Improving a nanobody against PqqD

A helical proline, lying close to an aspartate in a loop, is the landmark of this binding site on PqqD, a peptide chaperone of pyrroloquinoline quinone biosynthesis in Pseudomonadota. Every structure and binding effect described here, however plausible, is computed rather than measured.

Target sequence: MKNTSVTLHSVPRLKPHMRLRLDKVRNVWSIQAPEKMFVLDAPSHAIASRCTGETTVERIVEELHSIFSGADRDTIAEDVISQLQDFVDKGVVEI

Starting nanobody: QVQLVESGGGLVQPGRSLRLSCAASGYTIKNKYSAWYRQAPGKQRELVASIALFGYIEYADSVKGRFTISRDNGKNTVYLQMNSLKPEDTAVYYCNVGIFEYWGQGTQVTVSS

Predicted starting complex, target first:
């Protein structure tokens, strides 16, 4: 199956040749691919920076809940899974 | 295909309010970045307000306390409530979803005596 569903047990990692890059002109983070870039807002950057292949989605949710304390944990979990699924579908992240 | 339809712009006197709407089709705004940008003649497009994952909201300093971004996931619509409007708020306001990914055609807001 070419698209695998993201779960709390998944351990996401940026695919090879993907790099996090700060665009100093716009002052925004992006994921730099060889021929395009994917611009990130603050929560998406926080997710992408934790896609190291060493951290489960559940652990990412816990860390982001402590940082983005205005949202409840279930909201953060749903949003993290949804965003990671989008990254997987776009070929940016592997699980 | 993704379409964004802005509405709610117009000509108003200083101190009045407007509410902009951005209805999305072909793109689900729940759990996604949505924003309002504005561009005055001869100026660069600037962020006004954004609402993102986790309900994370940012405002430009010039509009804090006066403008409120919100979204209605059931109507797939993003709103910008603009109170206490000033002449310097005059601009074309653009809806953006997917952070720089999809843009509306823009709606003119003019604040003038």
């Amino acid at each position: 199956m070419k698209n695998t569903s993201v779960t709390l047990h998944s351990v996401p990692r940026l695919k090879p040749h993907m790099r996090l890059r700060l665009d100093k002109v716009r002052n925004v983070w992006s994921i730099q691919a060889p021929e395009k870039m994917f611009v990130l807002d603050a929560p998406s950057h926080a997710i992408a920076s934790r896609c190291t292949g060493e951290t489960t989605v559940e652990r990412i949710v816990e860390e982001l809940h402590s940082i983005f304390s205005g949202a409840d944990r279930d909201t953060i979990a749903e949003d993290v899974i949804s965003q990671l699924q989008d990254f997987v579908d776009k070929g940016v992240v592997e699980i | 295909q993704v379409q964004l339809v802005e509405s709610g712009g117009g000509l108003v006197q200083p101190g009045r309010s407007l509410r902009l709407s951005c209805a999305a089709s072909g793109y689900t705004i729940k759990n996604k970045y949505s924003a309002w940008y504005r561009q005055a003649p001869g100026k660069q497009r600037e962020l006004v307000a954004s609402i993102a994952l986790f309900g994370y909201i940012e405002y430009a300093d010039s509009v804090k306390g006066r403008f409120t971004i919100s979204r209605d996931n059931g109507k797939n619509t993003v709103y910008l409530q603009m109170n206490s409007l000033k002449p310097e708020d005059t601009a074309v306001y653009y809806c953006n979803v997917g952070i720089f990914e999809y843009w509306g055609q823009g709606t003119q807001v003019t604040v003038s005596s």

Numbering is sequential along each chain, with no antibody scheme applied. The nanobody begins with CDR2 against the landmark, target Pro43, while CDR1 meets target Asp41, Glu78 and Asp79, and CDR3 reaches target Val39, Asp41 and Lys90. All mutations are in the nanobody, and each mutant is compared with its parent, the best design so far.

1. Ala52→Ile/Leu53→Gln, both in CDR2, gives a predicted decrease in binding. Ile52 touches target Pro43 as alanine does. Gln53 keeps the leucine's partners and adds hydrogen bonds to target Ser44 and Gln83, but nanobody Tyr33 leaves target Asp41 and nanobody Tyr56 shifts off Pro43. The new bonds may not repay the cost of taking a polar group out of water.

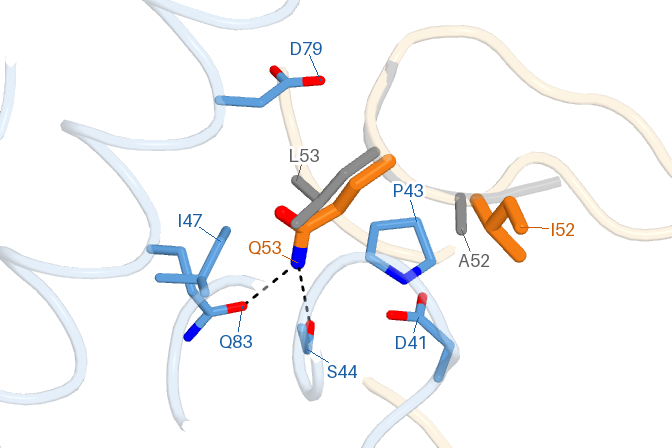
Ala52→Ile/Leu53→Gln near target Pro43, Ser44 and Gln83, with old side chains gray, new ones orange and target residues blue. Each close-up shows one of several predicted models, with close polar atoms joined by dashes; some don't hold up in repeat predictions, and the text doesn't count them.

2. Lys30→His/Phe54→Lys is predicted to be a large regression. In the parent, CDR1's Lys30 forms a salt bridge with target Glu78, and CDR2's Phe54 nestles among target Pro43, Leu64, Phe68, Ile76 and Val80. The mutant cannot be placed reliably on the target. A charge in that hydrophobic pocket is the likelier cause, though the mutations are not separated.

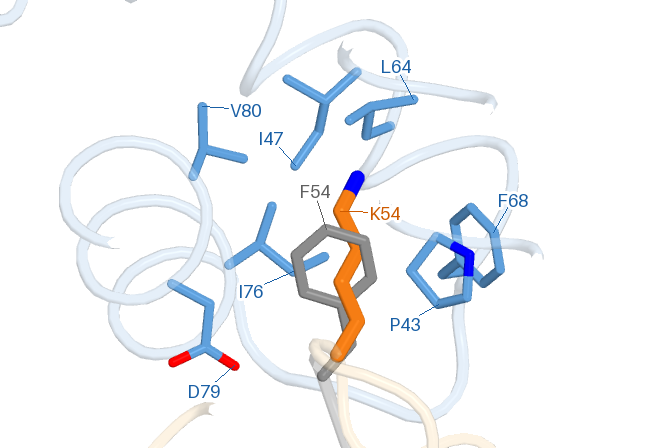
Phe54→Lys, overlaid on the parent's pose, among target Leu64, Phe68, Ile76 and Val80.

3. Phe54→Gly/Tyr56→Phe has greatly diminished predicted affinity. No dependable binding mode emerges. Phe56 keeps the ring that, in the parent, lies against target Ala42, Pro43 and Phe68, so suspicion falls mainly on glycine, which would leave the pocket empty.

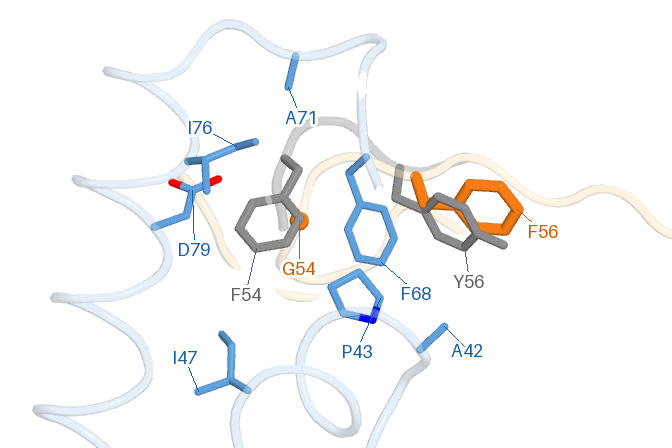
Phe54→Gly/Tyr56→Phe, overlaid on the parent's pose, near target Pro43, Phe68 and Ile76.

4. Phe54→Met/Tyr56→Ser is expected to bind far less readily than the parent, and its placement is again uncertain. Methionine is hydrophobic but flexible, and serine offers little surface to target Phe68. Removing both CDR2 rings probably costs too much packing.

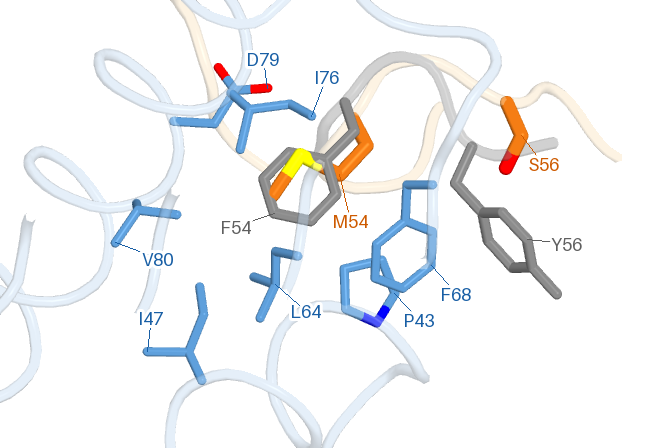
Phe54→Met/Tyr56→Ser near target Pro43, Leu64 and Phe68.

5. Lys30→Arg/Ala52→Leu brings a predicted increase in binding. Arg30 gives up the salt bridge to target Glu78 and finds no stable partner, while Leu52 rests on target Asp41 instead of Pro43. Nanobody Asn31 gains a hydrogen bond to target Asp79, and the backbone of nanobody Leu53 gains one to Asp41. Better seating of the loops may explain the gain, and both mutations enter the new parent.

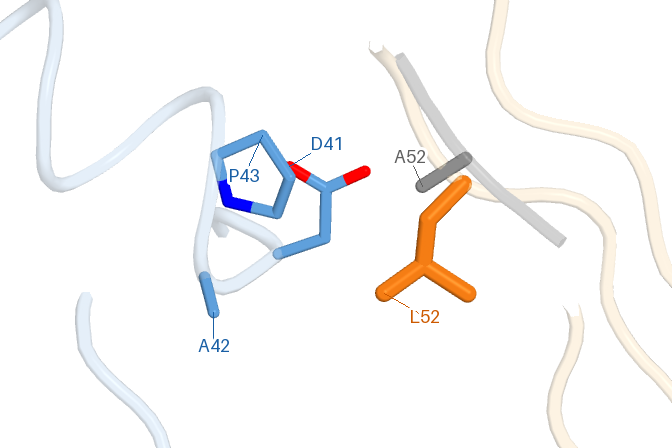
Ala52→Leu beside target Asp41, Ala42 and Pro43.

6. Phe54→Lys/Tyr56→Asn is a severe predicted setback, with no trustworthy model of the complex. The parent's Phe54 now also reaches target Ile47, and its Tyr56 lies on target Phe68 and Ala71. A charge and an amide seem poor substitutes on this nonpolar surface.

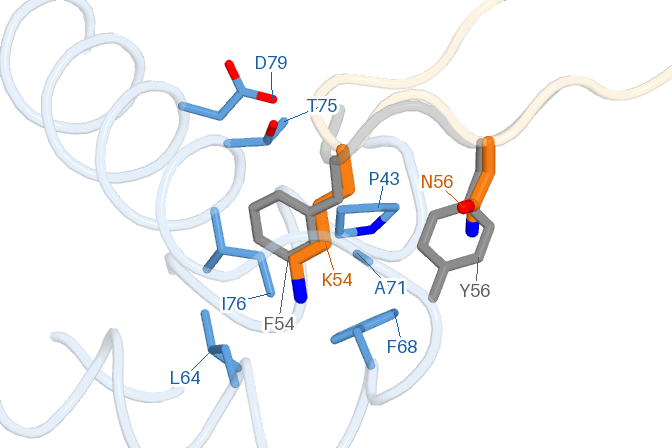
Phe54→Lys/Tyr56→Asn, overlaid on the parent's pose, near target Leu64, Phe68 and Ala71.

7. Asn31→His, in CDR1, retains about the parent's predicted affinity. Histidine preserves the hydrogen bond to target Asp79 and the contact with Ser82, and also touches Glu78. Either polar side chain appears to suit this acidic stretch of helix. The parent keeps asparagine.

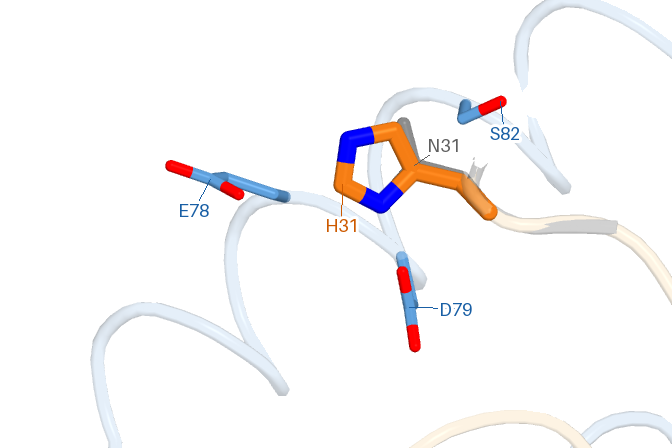
Asn31→His beside target Glu78, Asp79 and Ser82.

8. Leu53→Tyr is expected to associate much less readily, and the mutant finds no convincing position. The parent's leucine fits between target Pro43 and Ser44 on one side and Asp79 and Gln83 on the other. A rigid aromatic ring is probably too bulky for that gap.

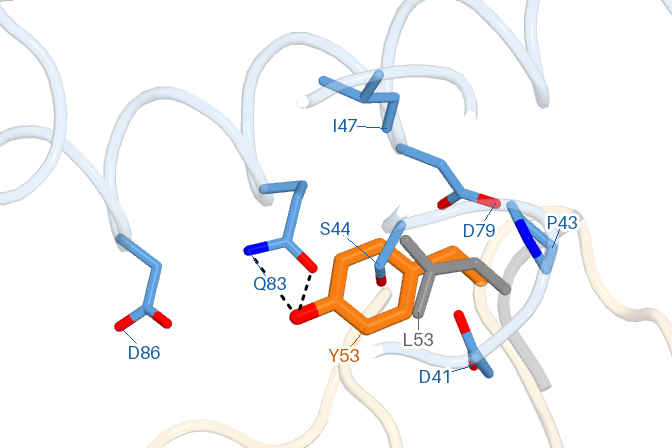
Leu53→Tyr among target Pro43, Ser44, Asp79 and Gln83.

9. Asn31→His/Leu53→Pro makes essentially no change to predicted binding. His31 again bonds to target Asp79. Pro53 packs against target Asp41 and Pro43, but lacks the leucine's backbone hydrogen bond and its reach to Asp79 and Gln83. A compact nonpolar residue thus seems acceptable here. The parent stays.

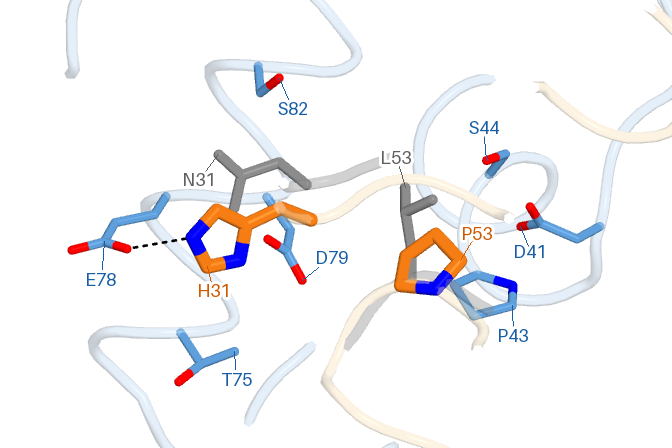
Asn31→His/Leu53→Pro near target Asp41, Pro43, Glu78 and Asp79.

10. Leu52→Phe/Phe100→Leu falls far behind the parent in the predictions and cannot be positioned with confidence. The parent's Leu52 rests on target Asp41, and its Phe100, in CDR3, on the strand residue Val39 of the target. Crowding at the first position or lost surface at the second could be responsible.

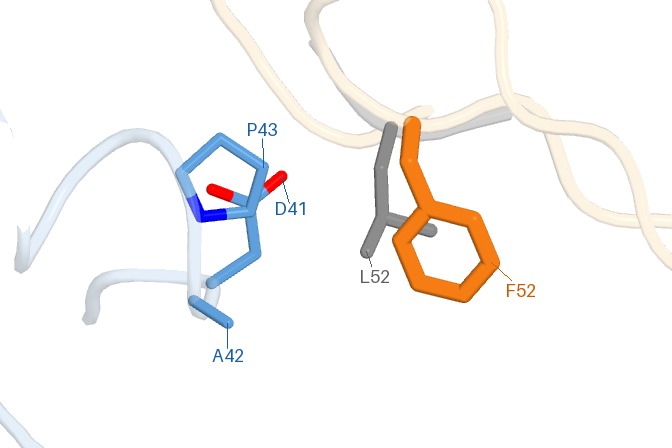
Leu52→Phe beside target Asp41, Ala42 and Pro43.

11. Tyr56→Asn sharply lowers predicted affinity. Tyrosine covers target Phe68 and Ala71, whereas asparagine makes no lasting contact, suggesting that this position needs a sizeable hydrophobic side chain. The complex still has a defined arrangement, so its loss in mutant 6 implicates the added lysine at nanobody position 54.

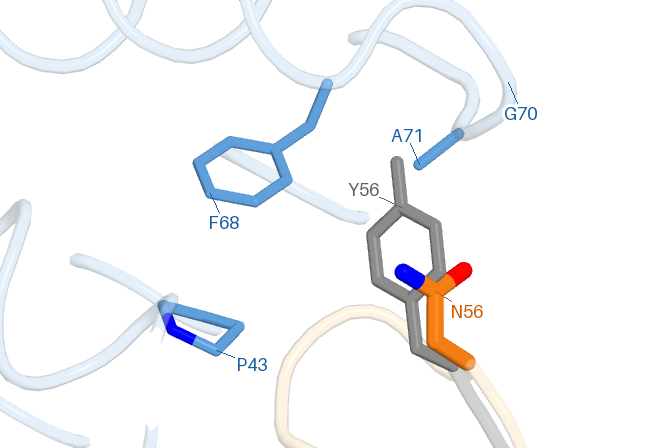
Tyr56→Asn near target Pro43, Phe68 and Ala71.

12. Tyr56→Ala/Ile99→Glu is expected to bind far more weakly. Ala56 loses touch with target Phe68 and Ala71. In CDR3, Ile99 packs along target Val39, Leu40 and Asp41. Its replacement hydrogen-bonds to target Val39, Ser44 and Gln83, but brings a negative charge near Asp41 and Asp86. Repulsion and lost packing could both outweigh those bonds.

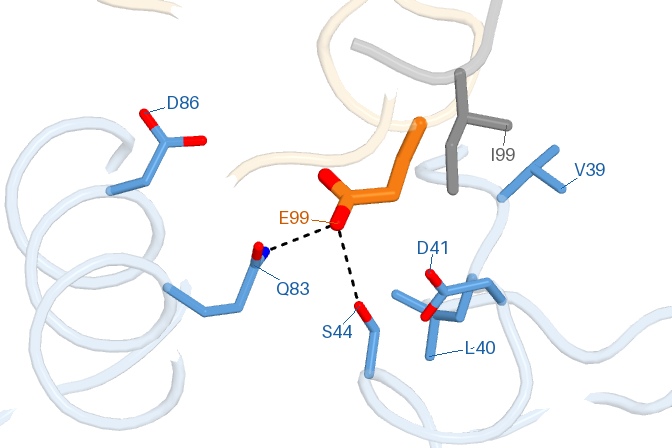
Ile99→Glu near target Val39, Asp41, Ser44, Gln83 and Asp86.

13. Asn31→His/Ile99→Leu leaves predicted binding about level. His31 behaves as in mutant 7, and Leu99 keeps the contacts with target Val39, Leu40 and Asp41. The branching of this aliphatic side chain seems to matter little. Neither mutation is kept.

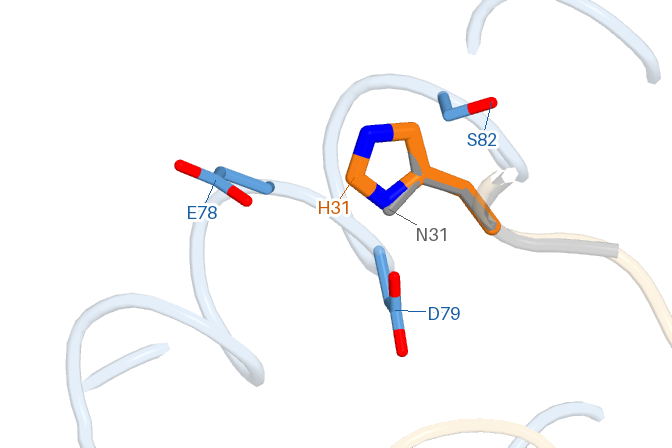
Asn31→His alongside target Glu78, Asp79 and Ser82.

14. Leu53→Phe is a major predicted regression, again without a credible binding mode. Phenylalanine lacks tyrosine's hydroxyl yet fares similarly, which points to the ring itself as the obstacle between target Pro43 and Gln83.

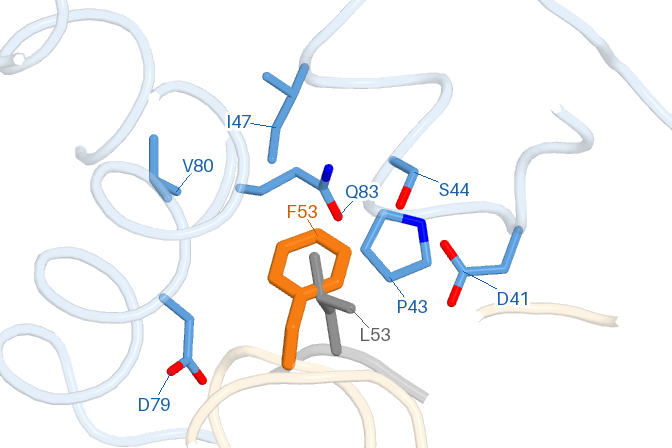
Leu53→Phe among target Pro43, Ile47, Asp79 and Gln83.

15. Tyr56→Ile/Glu101→Gly improves predicted affinity. Ile56 keeps contact with target Phe68, so a ring appears unnecessary there. Gly101, in CDR3, gives up the salt bridge to target Lys90, and nanobody Ile99 leaves target Val39 and Leu40. Meanwhile, nanobody Tyr27 gains a hydrogen bond to target Asp86, and nanobody Lys32 meets target Ser82. Glycine may let the loops resettle, but neither mutation is tested alone. Both pass into the new parent.

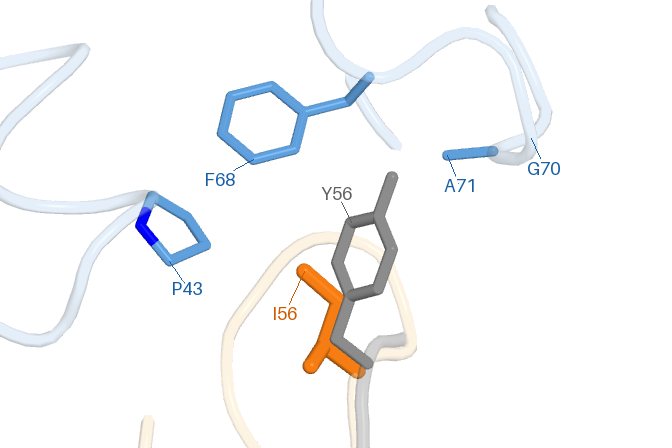
Tyr56→Ile near target Pro43, Phe68 and Ala71.

16. Phe100→Ser is expected to bind much less readily. In this parent, Phe100 sits among target Phe38, Asp86, Phe87, Lys90 and Val92. Serine reaches only Phe38 and Lys90, and nanobody Tyr102 loses its hydrogen bond to Lys90. The ring appears to fill a second hydrophobic pocket that a small polar residue cannot.

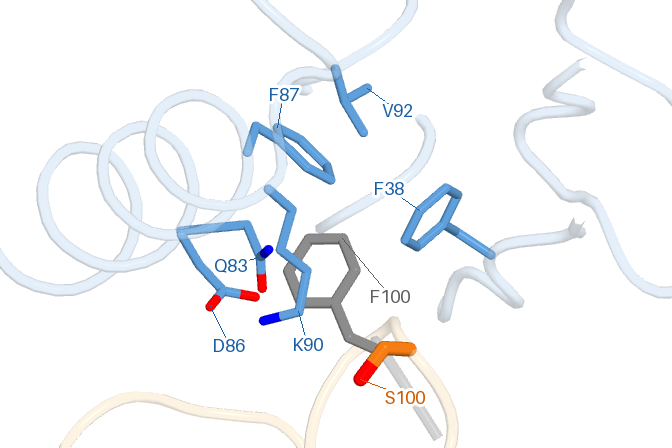
Phe100→Ser among target Phe38, Phe87, Lys90 and Val92.

17. Asn31→Tyr/Tyr102→Pro causes a large predicted decrease in binding. Tyr31 touches target Ser82 but loses Glu78 and the hydrogen bond to Asp79 that asparagine and histidine both make. Pro102, in CDR3, cannot bond to target Lys90. Nanobody Tyr27 and Lys32 also lose hydrogen bonds, so either mutation may be disturbing a wider polar network.

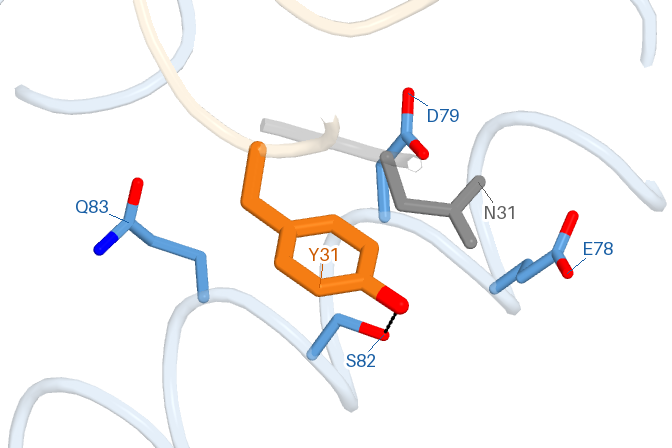
Asn31→Tyr near target Glu78, Asp79 and Ser82.

18. Leu53→Phe/Phe54→Ile is predicted to be far worse than the parent, with no reliable placement. Isoleucine may underfill the pocket around target Ile47, Phe68 and Val80. However, Phe53 alone has a similar effect in mutant 14, so this says little about isoleucine.

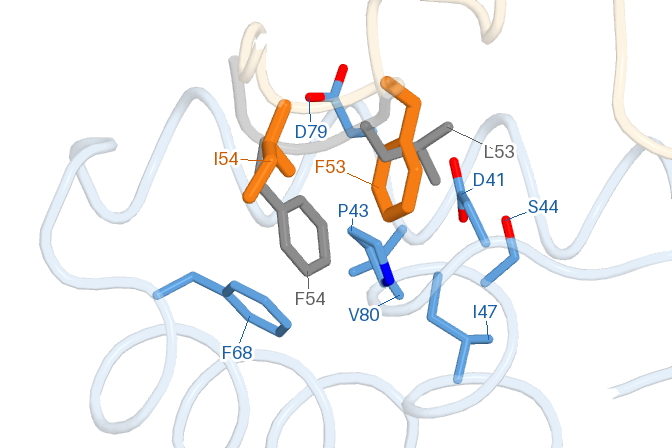
Leu53→Phe/Phe54→Ile among target Pro43, Ile47, Phe68 and Val80.

19. Tyr33→Arg, in CDR1, raises predicted affinity. Tyrosine only grazes target Asp41, whereas arginine forms a salt bridge with it. Matching the charge of this loop residue plausibly accounts for the gain, despite nanobody Asn31 losing its packing against target Ser82. The mutation is kept.

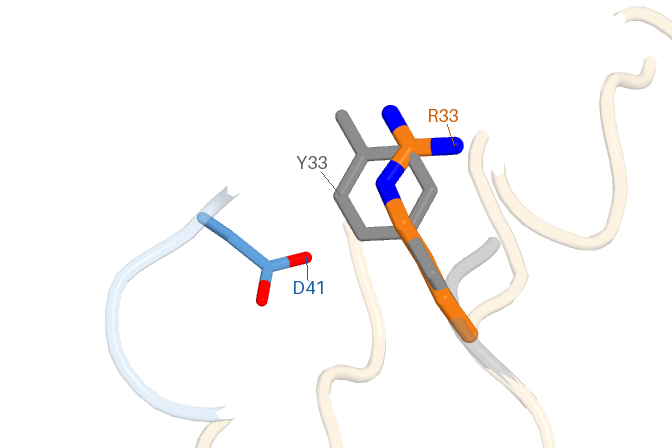
Tyr33→Arg beside target Asp41.

The best design overall is mutant 19, carrying Lys30→Arg/Tyr33→Arg/Ala52→Leu/Tyr56→Ile/Glu101→Gly. It is predicted to bind far better than the starting nanobody, and its interface is modelled with confidence.

Final nanobody: QVQLVESGGGLVQPGRSLRLSCAASGYTIRNKRSAWYRQAPGKQRELVASILLFGIIEYADSVKGRFTISRDNGKNTVYLQMNSLKPEDTAVYYCNVGIFGYWGQGTQVTVSS

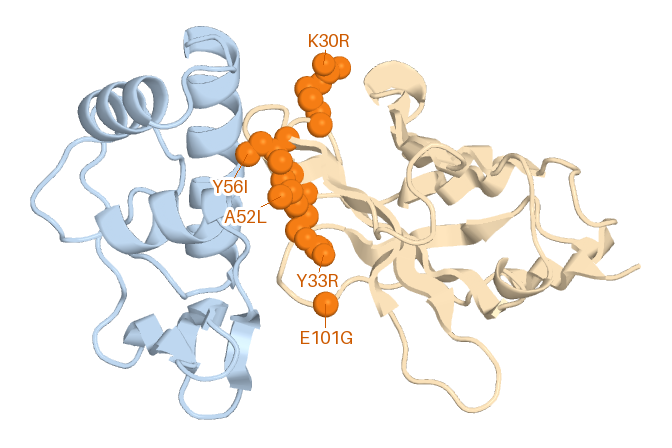
The final complex, with the target pale blue, the nanobody pale orange and the side chains that differ from the start shown as orange spheres.

Against this target, the predictions favor two aromatic anchors. Nanobody Phe54 fills the pocket formed by target Pro43, Ile47, Leu64, Phe68, Ile76 and Val80. Every mutant replacing it fares badly, though each carries a second mutation. Nanobody Phe100 fills the pocket around target Phe38, Phe87 and Val92. Supporting them, the favored nanobody residues are leucine at 52, leucine or proline at 53, a sizeable hydrophobic residue such as isoleucine at 56, and isoleucine or leucine at 99.

The target's acidic residues call for positive charges and hydrogen-bond donors. Nanobody Arg33 pairs with Asp41, asparagine or histidine at 31 with Asp79, and Tyr27 and Lys32 with Asp86. Nanobody Tyr102 adds a hydrogen bond to target Lys90, while the starting salt bridges to target Glu78 and Lys90 appear dispensable.

The predictions argue against aromatic rings at nanobody position 53, small or polar replacements at 54, 56 and 100, and probably a negative charge at 99, close to target Asp41 and Asp86.